Researcher: The target is the endodeoxyribonuclease RusA from Terriglobus: MTAISLRVPLVPPSVNHYKLPIERRSRLGRTCLGFRVTPEGKAFKAAIAIAAKGQSIAPATQRERDKIRYYLAVTIVLGPGQRGDGDNFWKCIADGLVEAGVIHSDARVKVWHLELDDEDRTNPRTEIFASVMNGEK

The starting design is a 74-residue minibinder: NAEEDEEEEEEGERRLDALAAELNEIGLRLIEMQKNGKTSSKAFLRLLKRNDRVEAEFDRVEDRVIEYQARRQQ

In silico complex, binder last:
Amino acid sequence: MTAISLRVPLVPPSVNHYKLPIERRSRLGRTCLGFRVTPEGKAFKAAIAIAAKGQSIAPATQRERDKIRYYLAVTIVLGPGQRGDGDNFWKCIADGLVEAGVIHSDARVKVWHLELDDEDRTNPRTEIFASVMNGEK
Amino acid sequence: NAEEDEEEEEEGERRLDALAAELNEIGLRLIEMQKNGKTSSKAFLRLLKRNDRVEAEFDRVEDRVIEYQARRQQ
């Protein structure tokens, strides 16, 4: 499998609504800053996992994984009252694809595109196309 | 040997202090960038990715320190 299309029936949170700073206390008693994933972020990543149905475009060998180049095209269809301008949606989408096993690493995504669609707000969703790029040797 | 385990535990504790300081530095900078509306930048995304890696390393080192401490109780 070298390409996959996913339809996620949610709009992703922007990075400001995906991970929030918290003060964490470690098991050995150290206090430091950390970040937690919001309920919206968890819900979006869970929806990716459901849509993916265990499918993957990641190669089987580590040697291939070190060289592979992924292409990612995302269309976010906004719902009522949603604004998407200026926001960063990459982190939640990328984390969700990695956690679902669709790709093995977001560091290997070499090209990605985002389209925001605000023309019909009755069916908010995220359409994700991910593929292995044809590398010229 | 217990002497090697104690030395590894002490090194782990120093590593945890360094990692916690790094997490605080990264976190404060991320918060500042959020306040200034810089969250669409590549710099913000790279720093957030670095934060994720340092959090994971902190947890892994802490697991090892806890394991060394448990060995001394046996």

How does it sit?

Modeller: Its first helix lies along the target strand running from R30 to F35, and the following loop reaches target N16 and N88. The second helix sets acidic side chains against target K19, K91, R24 and R27. All structures and changes in binding here are predictions, not measurements.

Researcher: Call the best binder so far the parent. What does the first trial, N24R/N51Y, do?

Modeller: Binder N24 touches target C32 and hydrogen-bonds to the backbone of target L33, while N51 meets target F35. The pair is predicted to be damaging. Y51 picks up that backbone bond, but R24 on the binder only grazes the target, so arginine may fit poorly against the strand.

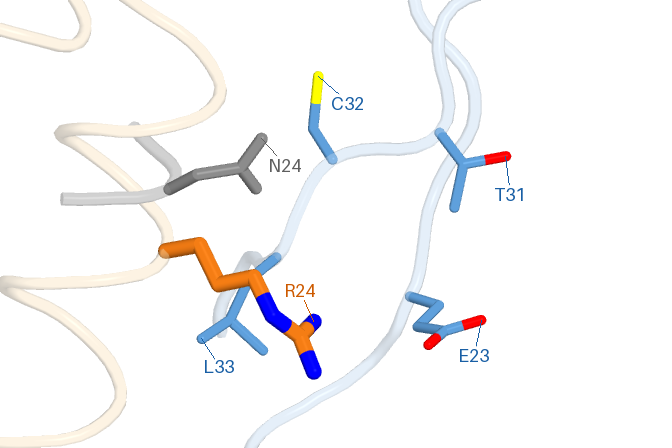
N24R near target T31, C32 and L33, with the old side chain gray, the new one orange and target residues blue. In every panel, a dashed line is a polar contact in that particular model; the text counts only contacts that most of the models share.

Researcher: What about T39L/L48I?

Modeller: T39 touches target N16 and makes a backbone hydrogen bond to target N88; L48 rests on target K91. This is also predicted to be damaging. Although I48 adds target K19, L39 hardly reaches the target, and looser loop packing may contribute.

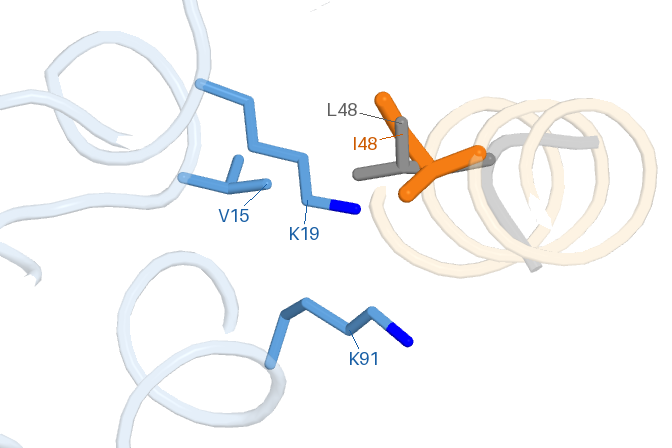
L48I beside target V15, K19 and K91.

Researcher: And T39V/K49E/D59E?

Modeller: Besides T39's loop contacts, this involves salt bridges from K49 to target D106 and from D59 to target R24. The substitutions are predicted to be tolerated, without gain, so the parent stays. V39 meets target V15 and N16, and E59 pairs with target R24 and R27, perhaps offsetting repulsion between E49 and target D106.

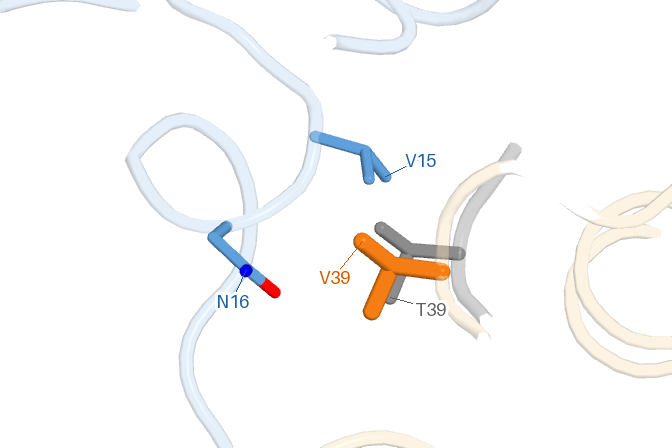
T39V beside target V15 and N16.

Researcher: How does K49R/D63Y fare?

Modeller: K49 pairs with target D106, and D63 with target R27. The predicted effect is neutral, and neither is kept. R49 preserves its salt bridge while Y63 finds no stable partner, suggesting the bridge at 63 is dispensable.

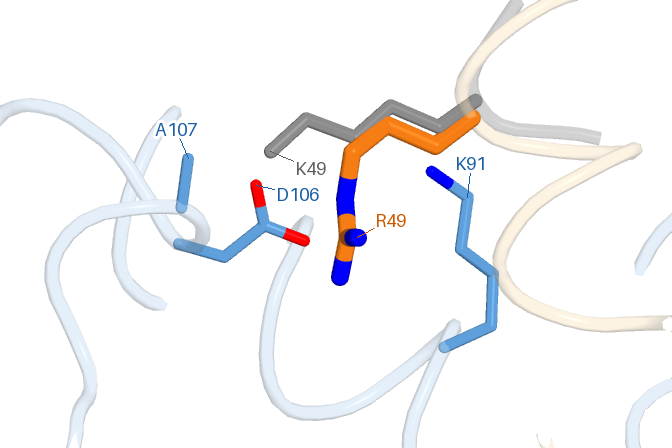
K49R near target K91, D106 and A107.

Researcher: What happens with S40G/D52E/D63A?

Modeller: S40 hydrogen-bonds to the backbone of target G86, D52 bridges target K19 and K91 near D95, and D63 pairs with target R27. Predicted binding is about unchanged, so the parent stands. Positions 40 and 63 lose those interactions, but E52 holds both lysines, which may matter more.

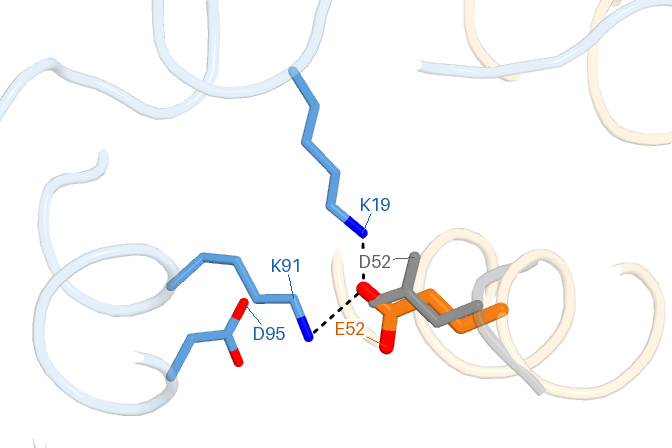
D52E among target K19, K91 and D95.

Researcher: And T39Y/F58D/D59Y?

Modeller: T39 contacts target N16 and N88, F58 lies against target S26 and R30, and D59 pairs with target R24. The combination is predicted to be damaging. Y39 hydrogen-bonds to target N16, and D58 takes over the salt bridge that Y59 gives up. Those polar contacts may not repay the lost aromatic packing.

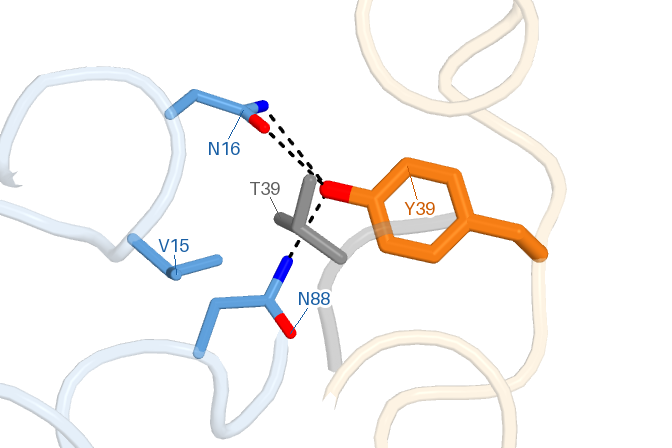
T39Y near target V15, N16 and N88, with the old binder laid onto the new pose.

Researcher: What does L16Q/I31L/E62M do?

Modeller: L16 touches target R30, and I31 target P21. E62 hydrogen-bonds to target S26 and the backbone of target R27 and L28, also pairing with that arginine. The prediction is a damaging change. Q16 reaches target S26 and R27, and L31 target L33 and F35, but M62 merely leans on target R27. Methionine cannot reproduce the carboxylate's network, a plausible cost.

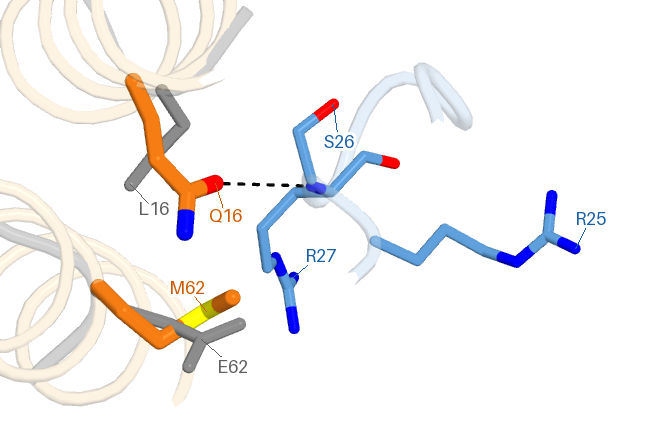
E62M and L16Q near target R25, S26 and R27, with the old binder laid onto the new pose.

Researcher: What about A20V/L48F?

Modeller: A20 touches only target C32, and L48 only target K91. The pair is predicted to be advantageous and becomes the parent. V20 adds target R30, while F48 spreads across target V15, K19, F35 and K91. Both probably bury more nonpolar surface, including the lysines' hydrocarbon stems, though their contributions cannot be separated.

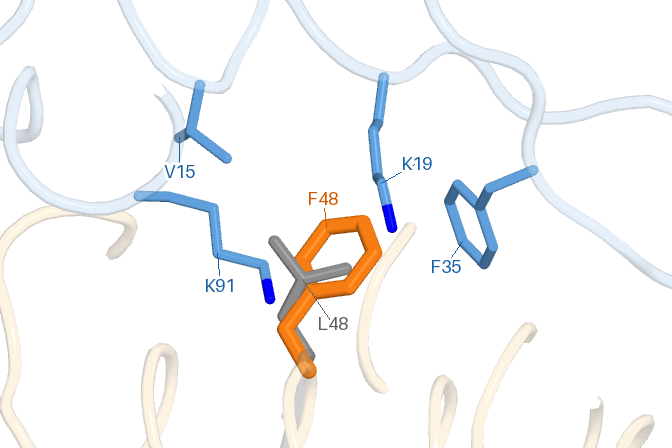
L48F among target V15, K19, F35 and K91.

Researcher: From that parent, what of L16W/T39L/E55I?

Modeller: L16 touches target R30, T39 now contacts target V15 and N88, and E55 hydrogen-bonds to the backbone of target F35. This trial is predicted to be severely damaging. The binder cannot be placed reliably, so there are no contacts to explain why.

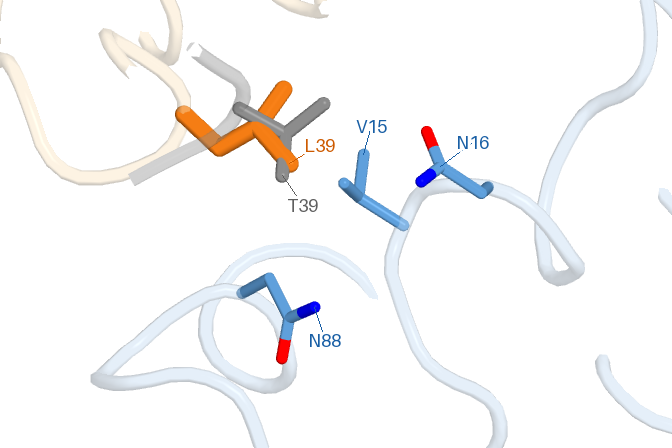
T39L near target V15, N16 and N88.

Researcher: And E13H/E22Q/K49R?

Modeller: E13 holds target R30 through a salt bridge and a backbone hydrogen bond, E22 has no lasting target contact, and K49 pairs with target D106. Together they are predicted to be advantageous, and all are carried forward. H13 trades the salt bridge for another hydrogen bond, Q22 stays unengaged, and R49 adds packing against target A107. The contacts leave the cause unclear, especially as K49R appeared in a neutral trial.

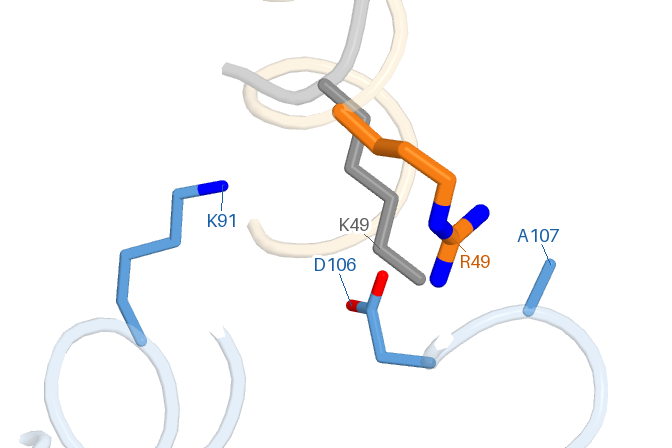
K49R beside target K91, D106 and A107.

Researcher: How does Q34M/N51F/D52E compare?

Modeller: Q34 hydrogen-bonds to target N16, N51 touches target F35, and D52 bridges target K19 and K91. Predicted to be advantageous, this set joins the parent. M34 covers target V15, N16 and F35, with a backbone hydrogen bond to the asparagine. F51 lies over target G34 and F35, and E52 keeps both bridges. Fuller hydrophobic enclosure of target F35 is a likely reason.

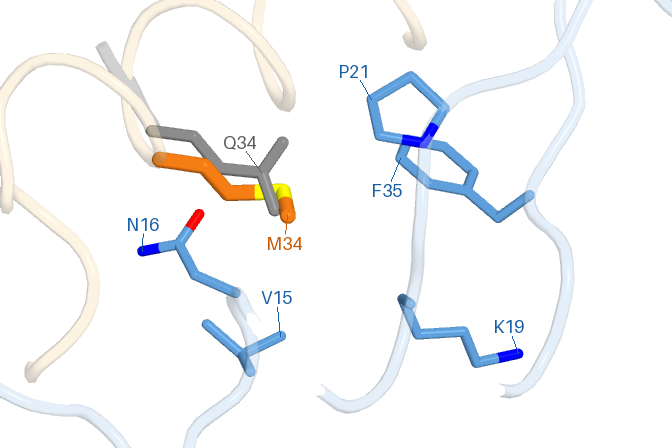
Q34M among target V15, N16, K19, P21 and F35.

Researcher: What about L16M/K42F?

Modeller: L16 touches target R30; in this parent, K42 rests on target W112 and hydrogen-bonds to the backbone of target K110. The pair is predicted to be tolerated but no better, and is not kept. M16 adds target L28 while F42 retains only the tryptophan contact, so gain and loss may cancel.

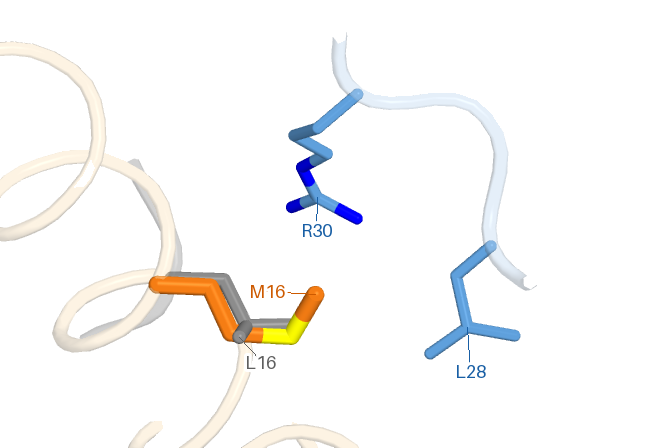
L16M beside target L28 and R30.

Researcher: And F48Y/E52Y?

Modeller: Both original residues engage target K19 and K91, and F48 also touches target F35. The predicted effect is strongly damaging. Y48 loses that phenylalanine, and Y52 makes no stable contact. Removing the charge that complements both lysines probably hurts, and a hydroxyl at 48 may disturb nearby packing.

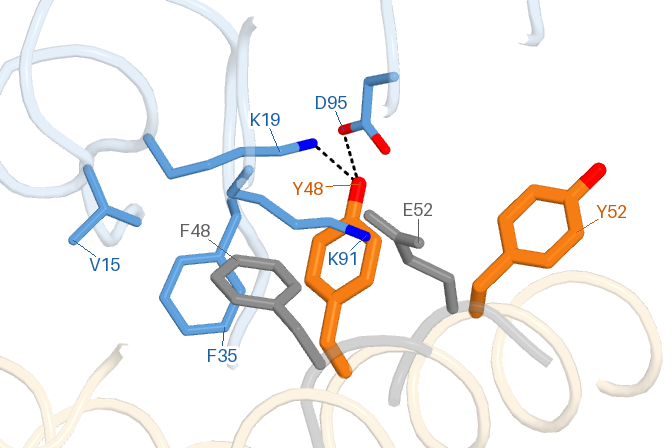
F48Y and E52Y near target V15, K19, F35, K91 and D95.

Researcher: What does I31A/F44W/F48W do?

Modeller: I31 now spans target P21, L33 and F35, F44 touches target V15, and F48 meets target K19, F35 and K91. These substitutions are predicted to be damaging. W48 keeps the same partners and W44 adds target K91, but A31 scarcely reaches the target. Alanine may leave a gap, while the tryptophans may crowd binder L45 and F51, which lose contacts.

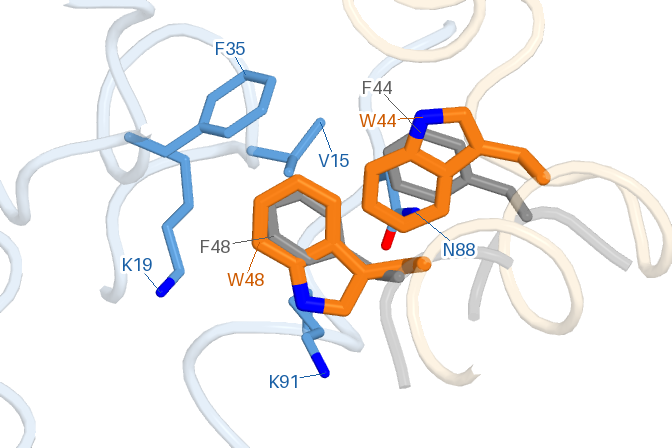
F48W and F44W near target V15, K19, F35, N88 and K91.

Researcher: What of H13W/M34N/E62L?

Modeller: H13 bonds to target R30, M34 covers target V15, N16 and F35, and E62 grips target S26 through L28. A severely damaging result is predicted, with no dependable bound arrangement. Lost packing at 34 and lost hydrogen bonds at 62 are chemically plausible causes, but remain guesses.

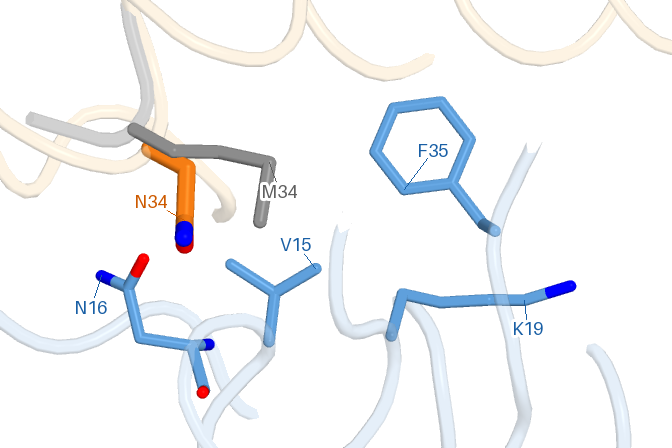
M34N near target V15, N16, K19 and F35, with the variant laid onto the earlier design's pose.

Researcher: And D17G/E52L/F58H?

Modeller: D17 pairs with target R30, E52 with target K19 and K91, and F58 lies against target S26 and R30. This is predicted to be highly damaging. G17 and H58 only brush the target, and L52 touches target K91 without balancing its charge. Lost salt bridges probably contribute, and glycine may loosen the helix.

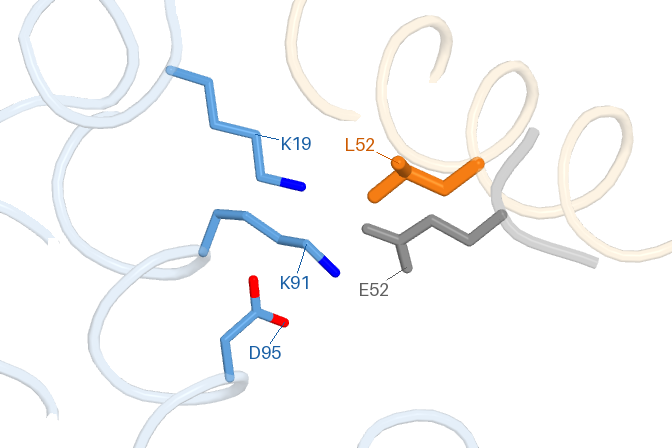
E52L among target K19, K91 and D95.

Researcher: How does D17E/L23Y/N24F fare?

Modeller: D17 pairs with target R30, L23 and N24 touch target C32, and N24 bonds to the backbone of target L33. The trial is predicted to be very damaging. Both new rings contact the strand, but the backbone bond disappears and E17 loses the salt bridge. The added bulk may displace the helix, since binder H13 and V20 also lose contacts.

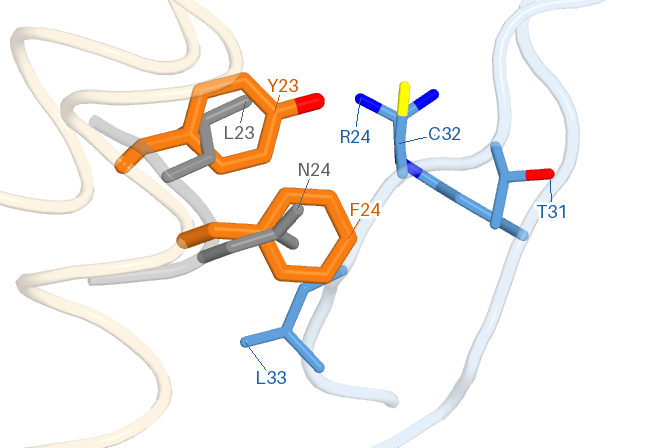
N24F and L23Y near target R24, T31, C32 and L33.

Researcher: What about M34Q/F48L?

Modeller: These restore the starting residues where M34 and F48 both contact target F35. The reversal is predicted to be damaging. Q34 hydrogen-bonds to the backbone of target K19, and L48 touches only target K91. Neither reaches target F35, supporting the idea that covering it matters.

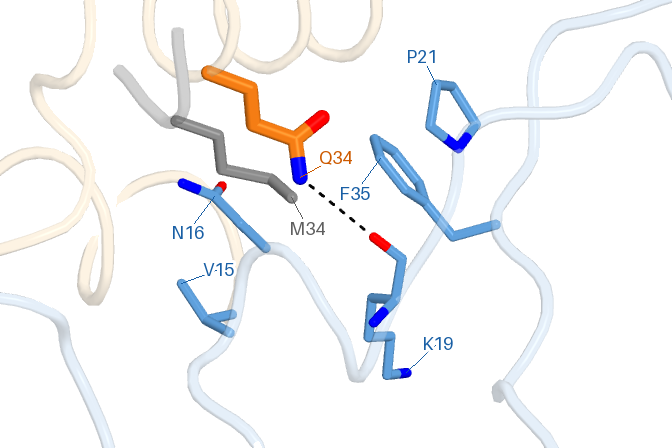
M34Q among target V15, N16, K19, P21 and F35.

Researcher: Which design is best overall?

Modeller: The one carrying E13H/A20V/E22Q/Q34M/L48F/K49R/N51F/D52E. It is predicted to bind far better than the start, with a confidently modelled interface.

Its sequence is: NAEEDEEEEEEGHRRLDALVAQLNEIGLRLIEMMKNGKTSSKAFLRLFRRFERVEAEFDRVEDRVIEYQARRQQ

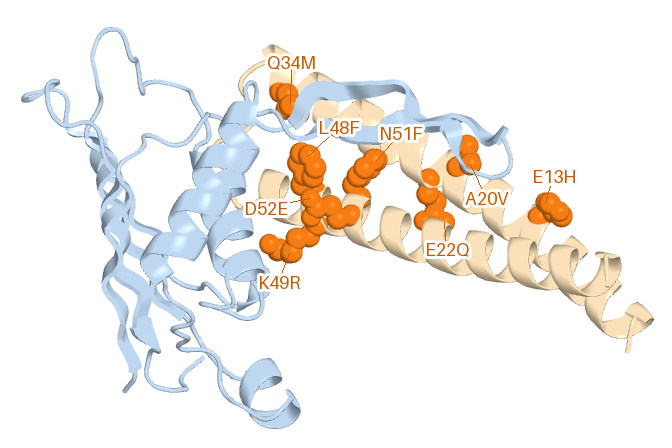
The final complex, with the target pale blue, the binder pale orange and side chains that differ from the start as orange spheres.

Researcher: What does this target want from a binder?

Modeller: The predictions favor a hydrophobic cluster around target F35: isoleucine at binder position 31, methionine at 34, and phenylalanine at 48 and 51. Beside it, they favor an acid at 52 for target K19 and K91. Along the target strand, they prefer binder V20 for compact packing, N24 for its bond to the backbone, and D17 opposite target R30. Binder F58 supplies aromatic packing and E62 hydrogen bonds around target S26, while positions 40, 42, 49 and 63 look more forgiving.

Because substitutions came in groups, each preference is an inference. The predictions argue against bulky residues at 24 or 39, removing the acid at 52 or 62, replacing F58 with a polar residue, and thinning the cover over target F35.